The binder covers a surface of an ArsR family transcriptional regulator from Ferroglobus where a stretch of strands lies beside a loop and a helix. Valine, phenylalanine, isoleucine, proline and cysteine side chains make much of this patch nonpolar, with charged residues among them. The binder is an 83-residue minibinder that meets it with helices 3 and 4.

Target sequence: MVVKVRVGDLVVEEDACICNEDAIIEYYSDKELEEYSRILKAISNPIRLQIVRTLLSSPQCVCVLSAVVGKDQTLVSHHLAKLRDAKIVREDVVGKFRIYSLIDERVKKILSILG

Starting binder sequence: SSEVERIVAQLPNDPKFRAGLDRAYRKVERSTKEDDVDDFVEHILQFADDMKRRDPAMSRRMFALGFRALPILKAEVRRRRAQ

Backbone model:
């Protein structure tokens, strides 16, 4: 939830501000900054972006993700771990199959905008 | 859900596969245990893997259907558990 303040209440020293002190502005709380930055940082890497875009279509195993990304499974598994730790994807172990799903709704919305 | 019912309808009619699948699906329908979803989806994926050389097109279709069903059923189980 963003913070809403009057500019004049934010700037305490008179000589520091020549802006409209009566303006109402909105900005992120520290919690929101940290959370949104974490999500954006997690998907900004080209490999991880390709992974989550692929998972937007359907859940997948590592072998398919490796083929799409064009990297070996060890490297792709490393990136999947980063996405899982960020709570963007979920891993399900189903018998001998390890299946990854995109679960963060904000990432899904971002991808829908990018196309 | 109706989407999972449509997925189940698209799976093969092999009698042994269907008997096991239908048994596992009935267990999942009212379950609060995610393990029951894993068992159901494993039935699909294992059969798909077993047939991949004989009928690779059907195998690929079954993998896609199993992967699609997994998050749907997990979400349903989680909602039941939260109630």
């Amino acid at each position: 939830m963003v913070v809403k303040v009057r500019v004049g209440d934010l700037v305490v020293e008179e000589d520091a501000c020549i802006c409209n002190e009566d303006a109402i502005i909105e900005y992120y709380s520290d919690k929101e900054l940290e959370e949104y930055s974490r999500i954006l940082k997690a998907i900004s890497n080209p490999i991880r972006l390709q992974i989550v875009r692929t998972l937007l279509s359907s859940p997948q195993c590592v072998c398919v993700l490796s083929a799409v990304v064009g990297k070996d499974q060890t490297l792709v598994s490393h990136h999947l771990a980063k996405l899982r730790d960020a709570k963007i994807v979920r891993e399900d172990v189903v018998g001998k199959f390890r299946i990854y799903s995109l679960i963060d709704e904000r990432v899904k919305k971002i991808l829908s905008i990018l196309g | 859900s109706s989407e999972v019912e449509r997925i189940v309808a698209q799976l093969p009619n092999d009698p042994k596969f269907r008997a096991g699948l239908d048994r596992a699906y009935r267990k999942v329908e009212r379950s609060t245990k995610e393990d029951d979803v894993d068992d159901f989806v494993e039935h699909i994926l294992q059969f798909a893997d077993d047939m991949k050389r004989r009928d690779p097109a059907m195998s690929r279709r079954m993998f896609a259907l199993g992967f699609r069903a997994l998050p749907i059923l997990k979400a349903e189980v989680r909602r039941r558990r939260a109630q």

All structures and effects here come from a computer model's assessment of the interface, not from measurement. Each mutant is made from, and compared with, the best design so far, called the parent.

## Mutant 1: E42T

Q: What does E42T, in helix 3, do to predicted binding?

A: Predicted binding is essentially unchanged. The glutamate rests against target V94 and G95, which the shorter threonine only grazes. That contact seems to contribute little here, and the starting design remains the parent.

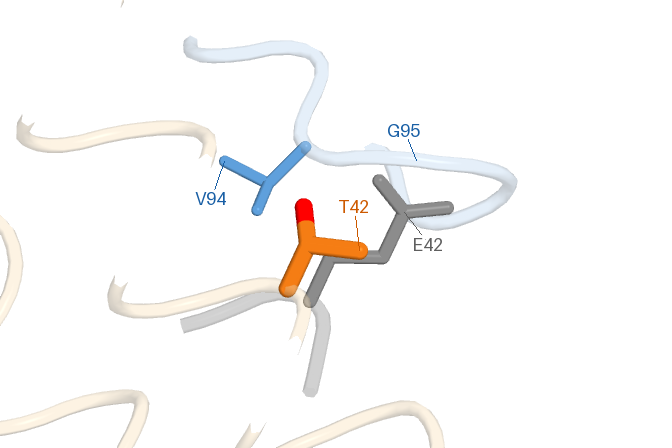
E42T beside target V94 and G95, with the old side chain in gray, the new one in orange and target residues in blue. Throughout, dashed lines are the polar contacts of just the one model drawn; the discussion ignores those that don't recur across predictions.

## Mutant 2: D49Y

Q: How does the design fare with D49Y, farther along helix 3?

A: It performs about the same in silico, and the mutation is not kept. The aspartate forms a salt bridge with target K96 and touches target F97. Tyrosine retains only the F97 contact, so either the salt bridge is dispensable or the ring makes up for it.

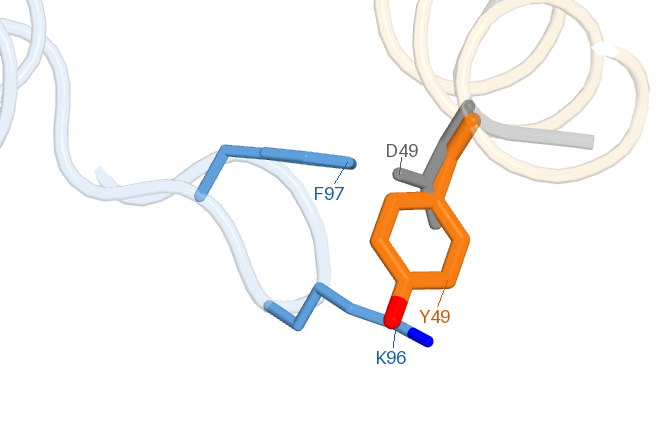
D49Y with target K96 and F97.

## Mutant 3: E42S and R78Y

Q: What comes of pairing E42S in helix 3 with R78Y in helix 4?

A: The mutant is a comparable predicted binder, so the parent stays. Serine hardly reaches target V94 and G95. Tyrosine replaces a positive charge near target R90 with a hydrogen bond to it, while binder F67 loses touch with target P59. These changes may each be minor, or they may cancel.

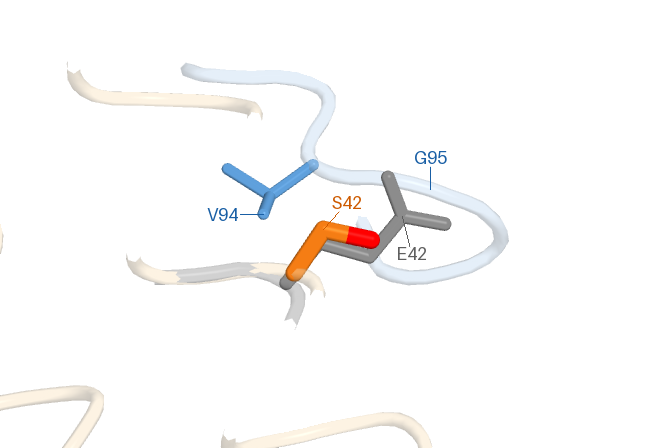
E42S with target V94 and G95.

## Mutant 4: F67Y

Q: Does adding a hydroxyl through F67Y, in helix 4, make a difference?

A: Predicted binding is reduced, and the mutation is dropped. The phenylalanine lies against target P59, Q60 and I99. With tyrosine, the binder cannot be placed reliably. A polar hydroxyl may be awkward in this largely nonpolar spot, but there are no dependable contacts to confirm it.

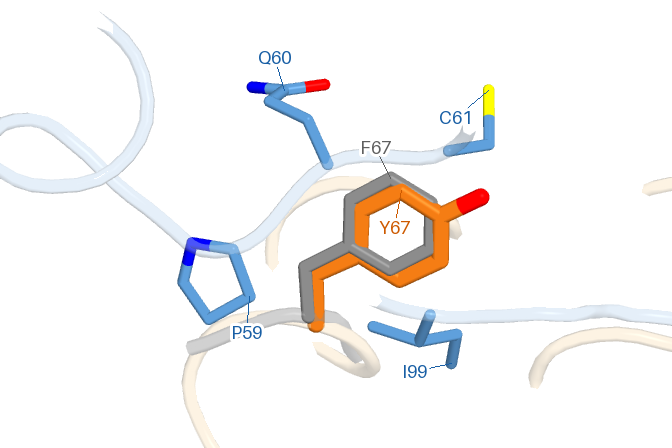
F67Y with target P59, Q60, C61 and I99.

## Mutant 5: R81K

Q: What is the effect of R81K, near the end of helix 4?

A: The mutant is level with the parent in silico and is not adopted. Neither arginine nor lysine makes lasting contact with the target, and the exchange preserves the positive charge.

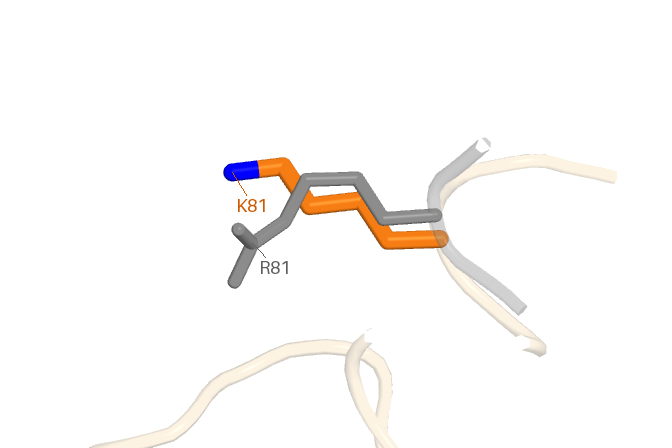
R81K, with no target residue near enough to draw.

## Mutant 6: D38N and R60F

Q: How do D38N in helix 3 and R60F in helix 4 perform together?

A: This mutant is expected to be a stronger binder and becomes the parent. Binder D38 sits near target D92, another negative charge, whereas neutral asparagine lightly brushes target V93 and V94. Binder position 60 has no consistent target contact before or after. Relief of repulsion is a plausible reason for the gain, although neither mutation is tested alone.

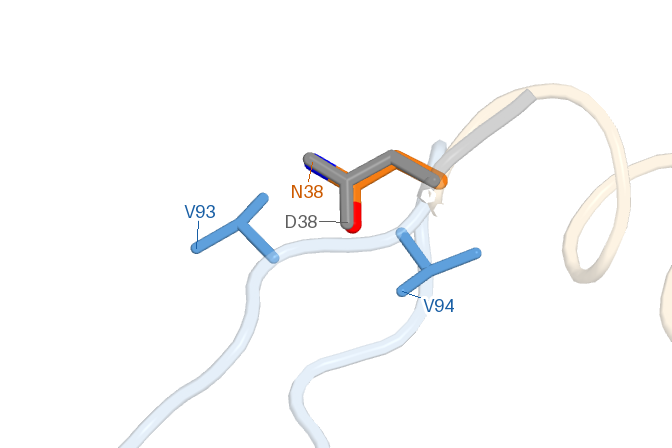
D38N with target V93 and V94.

## Mutant 7: E42Q and K74R

Q: What happens with E42Q in helix 3 plus K74R in helix 4?

A: The mutant is a far poorer predicted binder and is discarded. In the parent, binder E42 meets target V94 and G95, and binder K74 forms a salt bridge with target D92. The mutant's placement is uncertain, so contacts cannot explain the loss. Since other replacements for E42 are tolerated in the starting design, suspicion falls on arginine, which keeps lysine's charge but changes its shape.

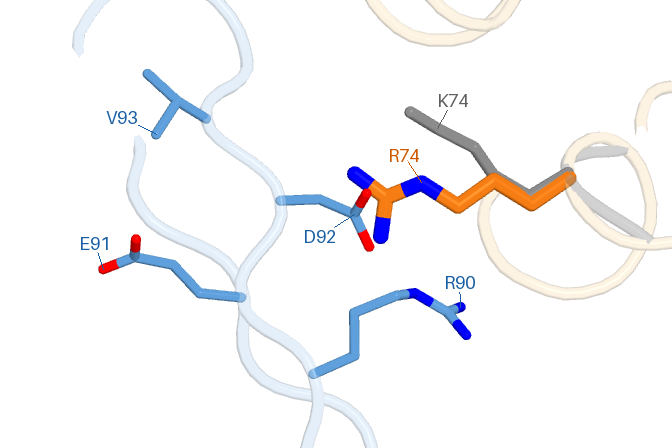
K74R laid onto the parent's pose, with target R90, E91, D92 and V93.

## Mutant 8: L45F

Q: How does the design respond to L45F, in helix 3?

A: It underperforms in silico, so leucine stays. Leucine touches target F97; the larger phenylalanine also reaches target V94 and I99, and the binder shifts. Binder E42 leaves V94 for F97 and a hydrogen bond to the backbone of target K96. Binder Q46 also hydrogen bonds to K96, binder D49 loses its salt bridge there, and binder E34 moves away from target D92. The rearrangement may cost more than the new contacts return.

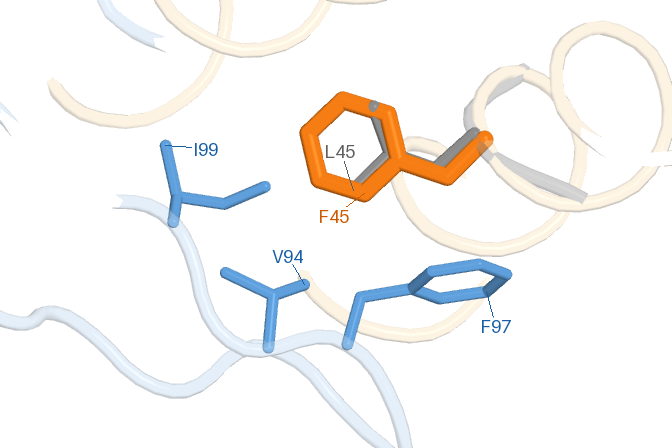
L45F with target V94, F97 and I99, the parent binder laid onto the new pose.

## Mutant 9: L45W, D49Y, F67Y and P71R

Q: What follows from L45W and D49Y in helix 3, with F67Y and P71R in helix 4?

A: A weaker binder is expected, and none of these mutations is kept. In the parent, binder L45 and D49 lean on target F97, binder F67 on target P59 and I99, and binder P71 on P59. No trustworthy arrangement emerges for the mutant. Every replacement adds bulk, so crowding is possible, and F67Y is already unfavorable alone.

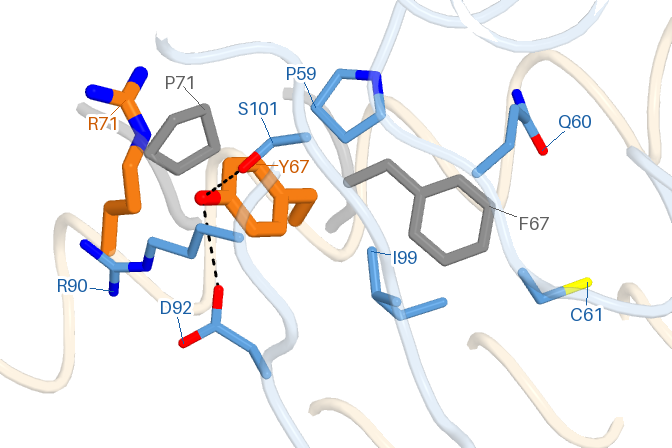
F67Y and P71R with target P59, Q60, C61, R90, D92, I99 and S101.

## Mutant 10: K74I

Q: What does K74I, a nonpolar replacement in helix 4, do?

A: It reduces predicted binding, and the parent stands. Isoleucine cannot reproduce lysine's salt bridge with target D92, and the model gives no clear position for the binder. This spot near charged target residues may prefer lysine's long, flexible chain and charged tip.

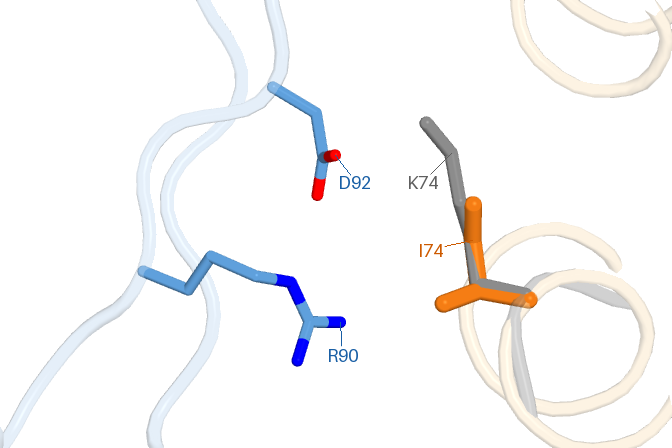
K74I laid onto the parent's pose, with target R90 and D92.

## Mutant 11: F67A

Q: What results from F67A, which removes a ring from helix 4?

A: Predicted binding is improved, and F67A is carried forward. The parent's phenylalanine contacts target P59 and I99, yet the much smaller alanine touches these and target Q60. Binder N38 now settles against target V94, and binder L45 reaches target C61 and I99. Binder E34 and R78 also draw away from like charges on target D92 and R90, respectively. A small side chain seems to let both helices seat more snugly.

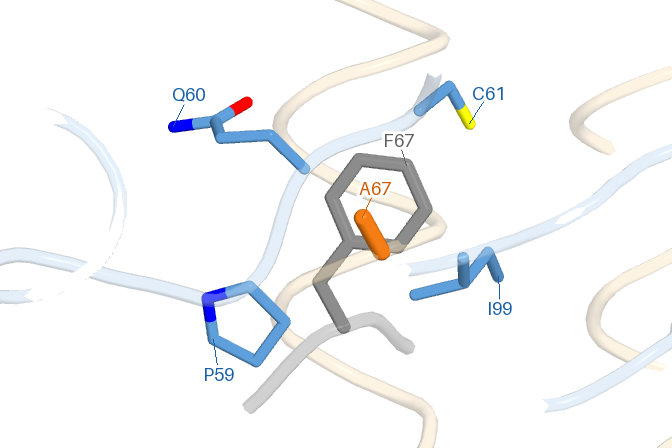
F67A with target P59, Q60, C61 and I99.

## Mutant 12: E42T and L45F

Q: How do E42T and L45F, both in helix 3, fare in this parent?

A: The mutant underperforms by a wide margin in silico and is set aside. Threonine only skims target V94 and G95, where glutamate rests on V94. Phenylalanine keeps leucine's contacts with target V94, F97 and I99 but loses target C61, and binder A67 parts from target Q60 and I99. In this setting, the pair may disturb the close fit gained with alanine.

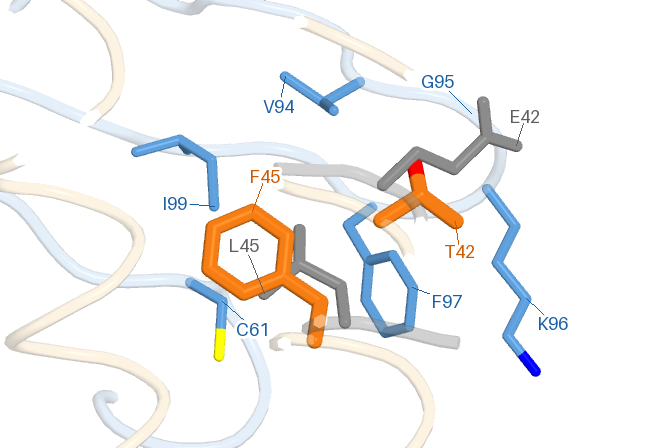
L45F and E42T with target C61, V94, G95, K96, F97 and I99.

## Mutant 13: E42P and L45I

Q: What about E42P and L45I at the same positions?

A: Predicted binding is sharply reduced, so the parent is retained. Its E42 touches target V94, and its L45 spans target C61, V94, F97 and I99, but the mutant's modelled complex is too uncertain to read. Proline tends to break helices, and isoleucine branches closer to the backbone than leucine, so either could spoil the fit of helix 3.

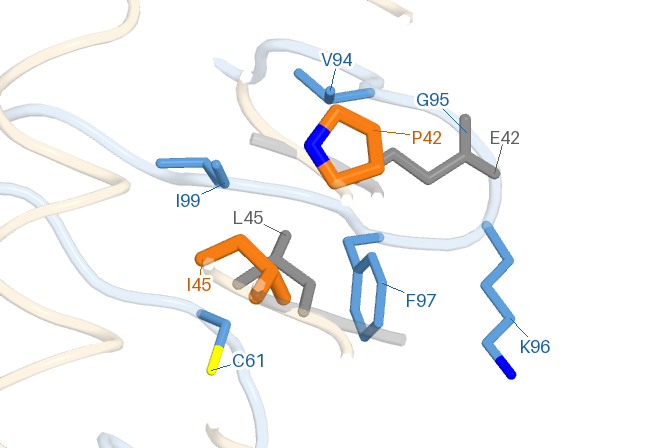
L45I and E42P with target C61, V94, G95, K96, F97 and I99.

## Mutant 14: M51I

Q: Does M51I, in helix 3, alter the prediction?

A: The mutant is expected to bind about as well as the parent, which stays. Neither side chain engages the target consistently, and both are nonpolar, which probably explains the tolerance.

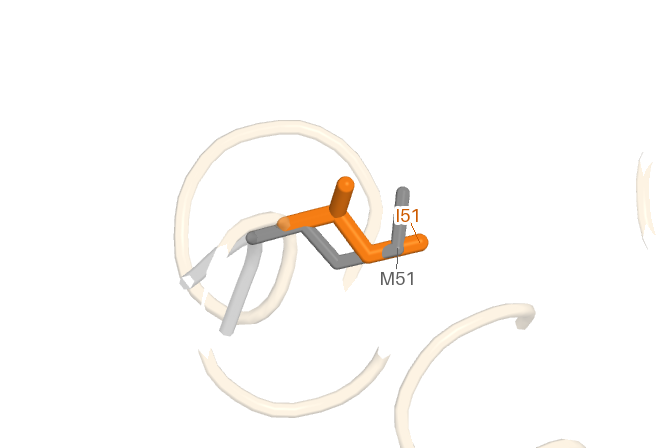
M51I, with no target residue near enough to draw.

## Mutant 15: A67Q

Q: How does A67Q, in the binder's helix 4, turn out?

A: It is expected to be a much weaker binder, and alanine is kept. Glutamine still touches target P59 and I99 and adds a hydrogen bond to the P59 backbone, but loses target Q60. Binder L45 and F63 lose target C61, and binder F60 loses the contact it has by now made with target V64. Binder E34 and R78 again approach like charges. The longer side chain probably props the interface open, at a cost the hydrogen bond cannot repay.

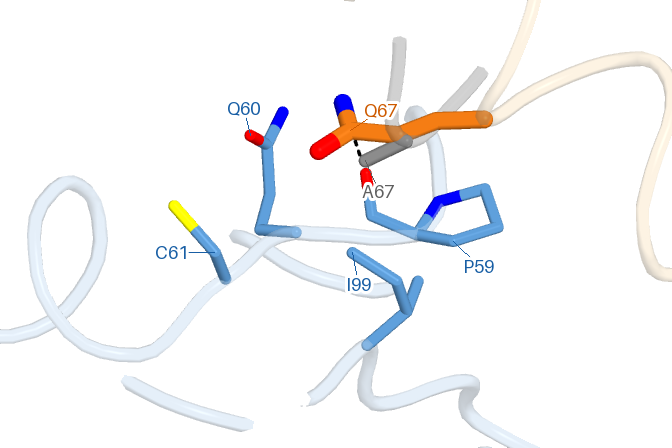
A67Q with target P59, Q60, C61 and I99.

## Mutant 16: E42T, L45F, F60L and L70W

Q: What happens when E42T and L45F in helix 3 join F60L and L70W in helix 4?

A: The mutant greatly outperforms the parent in silico, and all four mutations are kept. Binder T42 again only grazes target V94 and G95, but F45 now preserves leucine's full reach across target C61, V94, F97 and I99. Binder L60 retains phenylalanine's contacts with target V64 and A67 and adds target C63. Binder W70 lays a broader side chain over target D92, V94 and I99, the residues that leucine covers in the parent. Meanwhile, binder A67 loses target P59 and I99, and binder K74 gives up its salt bridge with D92 and lies near target R90.

E42T and L45F without the others do poorly in this same parent, so the reversal depends on F60L, L70W or both. Better nonpolar packing may outweigh the lost salt bridge.

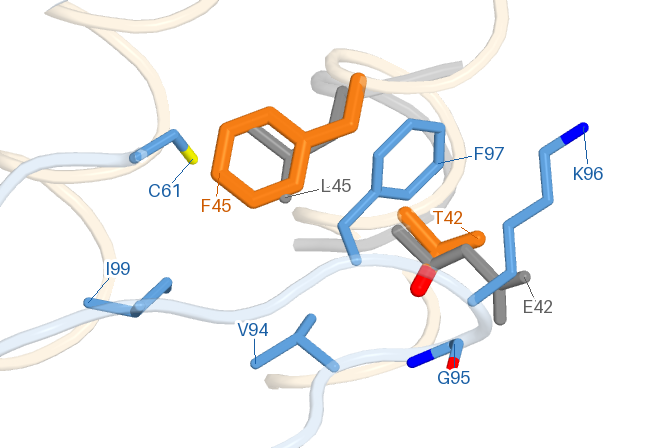
L45F and E42T with target C61, V94, G95, K96, F97 and I99.

## The resulting design

Mutant 16 is the best design overall and a far better predicted binder than the start. It carries D38N, E42T, L45F, R60L, F67A and L70W, and its interface is modelled with confidence.

Final binder sequence: SSEVERIVAQLPNDPKFRAGLDRAYRKVERSTKEDDVNDFVTHIFQFADDMKRRDPAMSLRMFALGARAWPILKAEVRRRRAQ

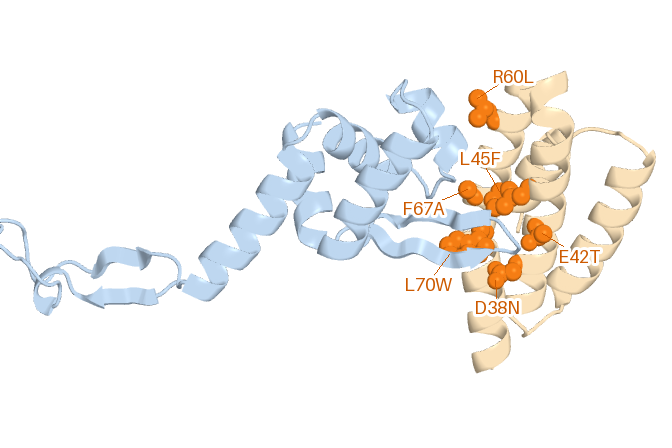
The whole final complex, with the target in pale blue, the binder in pale orange and side chains that differ from the start as orange spheres.

## What this target wants

The predictions favor a closely fitted, mostly nonpolar face. Binder V41, F45 and W70 cover the target strands around V94, F97 and I99. Binder L60 meets the target helix at C63, V64 and A67, binder F63 bridges target C61, C63 and F97, and binder P71 rests on target P59. Phenylalanine at binder position 45 is favored only alongside L60 and W70; in the other settings tried, designs with leucine do better.

At binder position 67, the predictions prefer small alanine to phenylalanine, tyrosine or glutamine. Neutral asparagine appears to suit position 38, near target D92, although its effect is not isolated. Lysine remains the best supported choice at 74, even though the final design lacks its salt bridge. Binder positions 49, 51, 78 and 81 look more permissive.

The predictions argue against bulk at binder position 67, isoleucine at 74 and, less certainly, arginine at 74 or proline within helix 3. They also warn against choosing a side chain for its own new contacts when it may unseat its neighbors.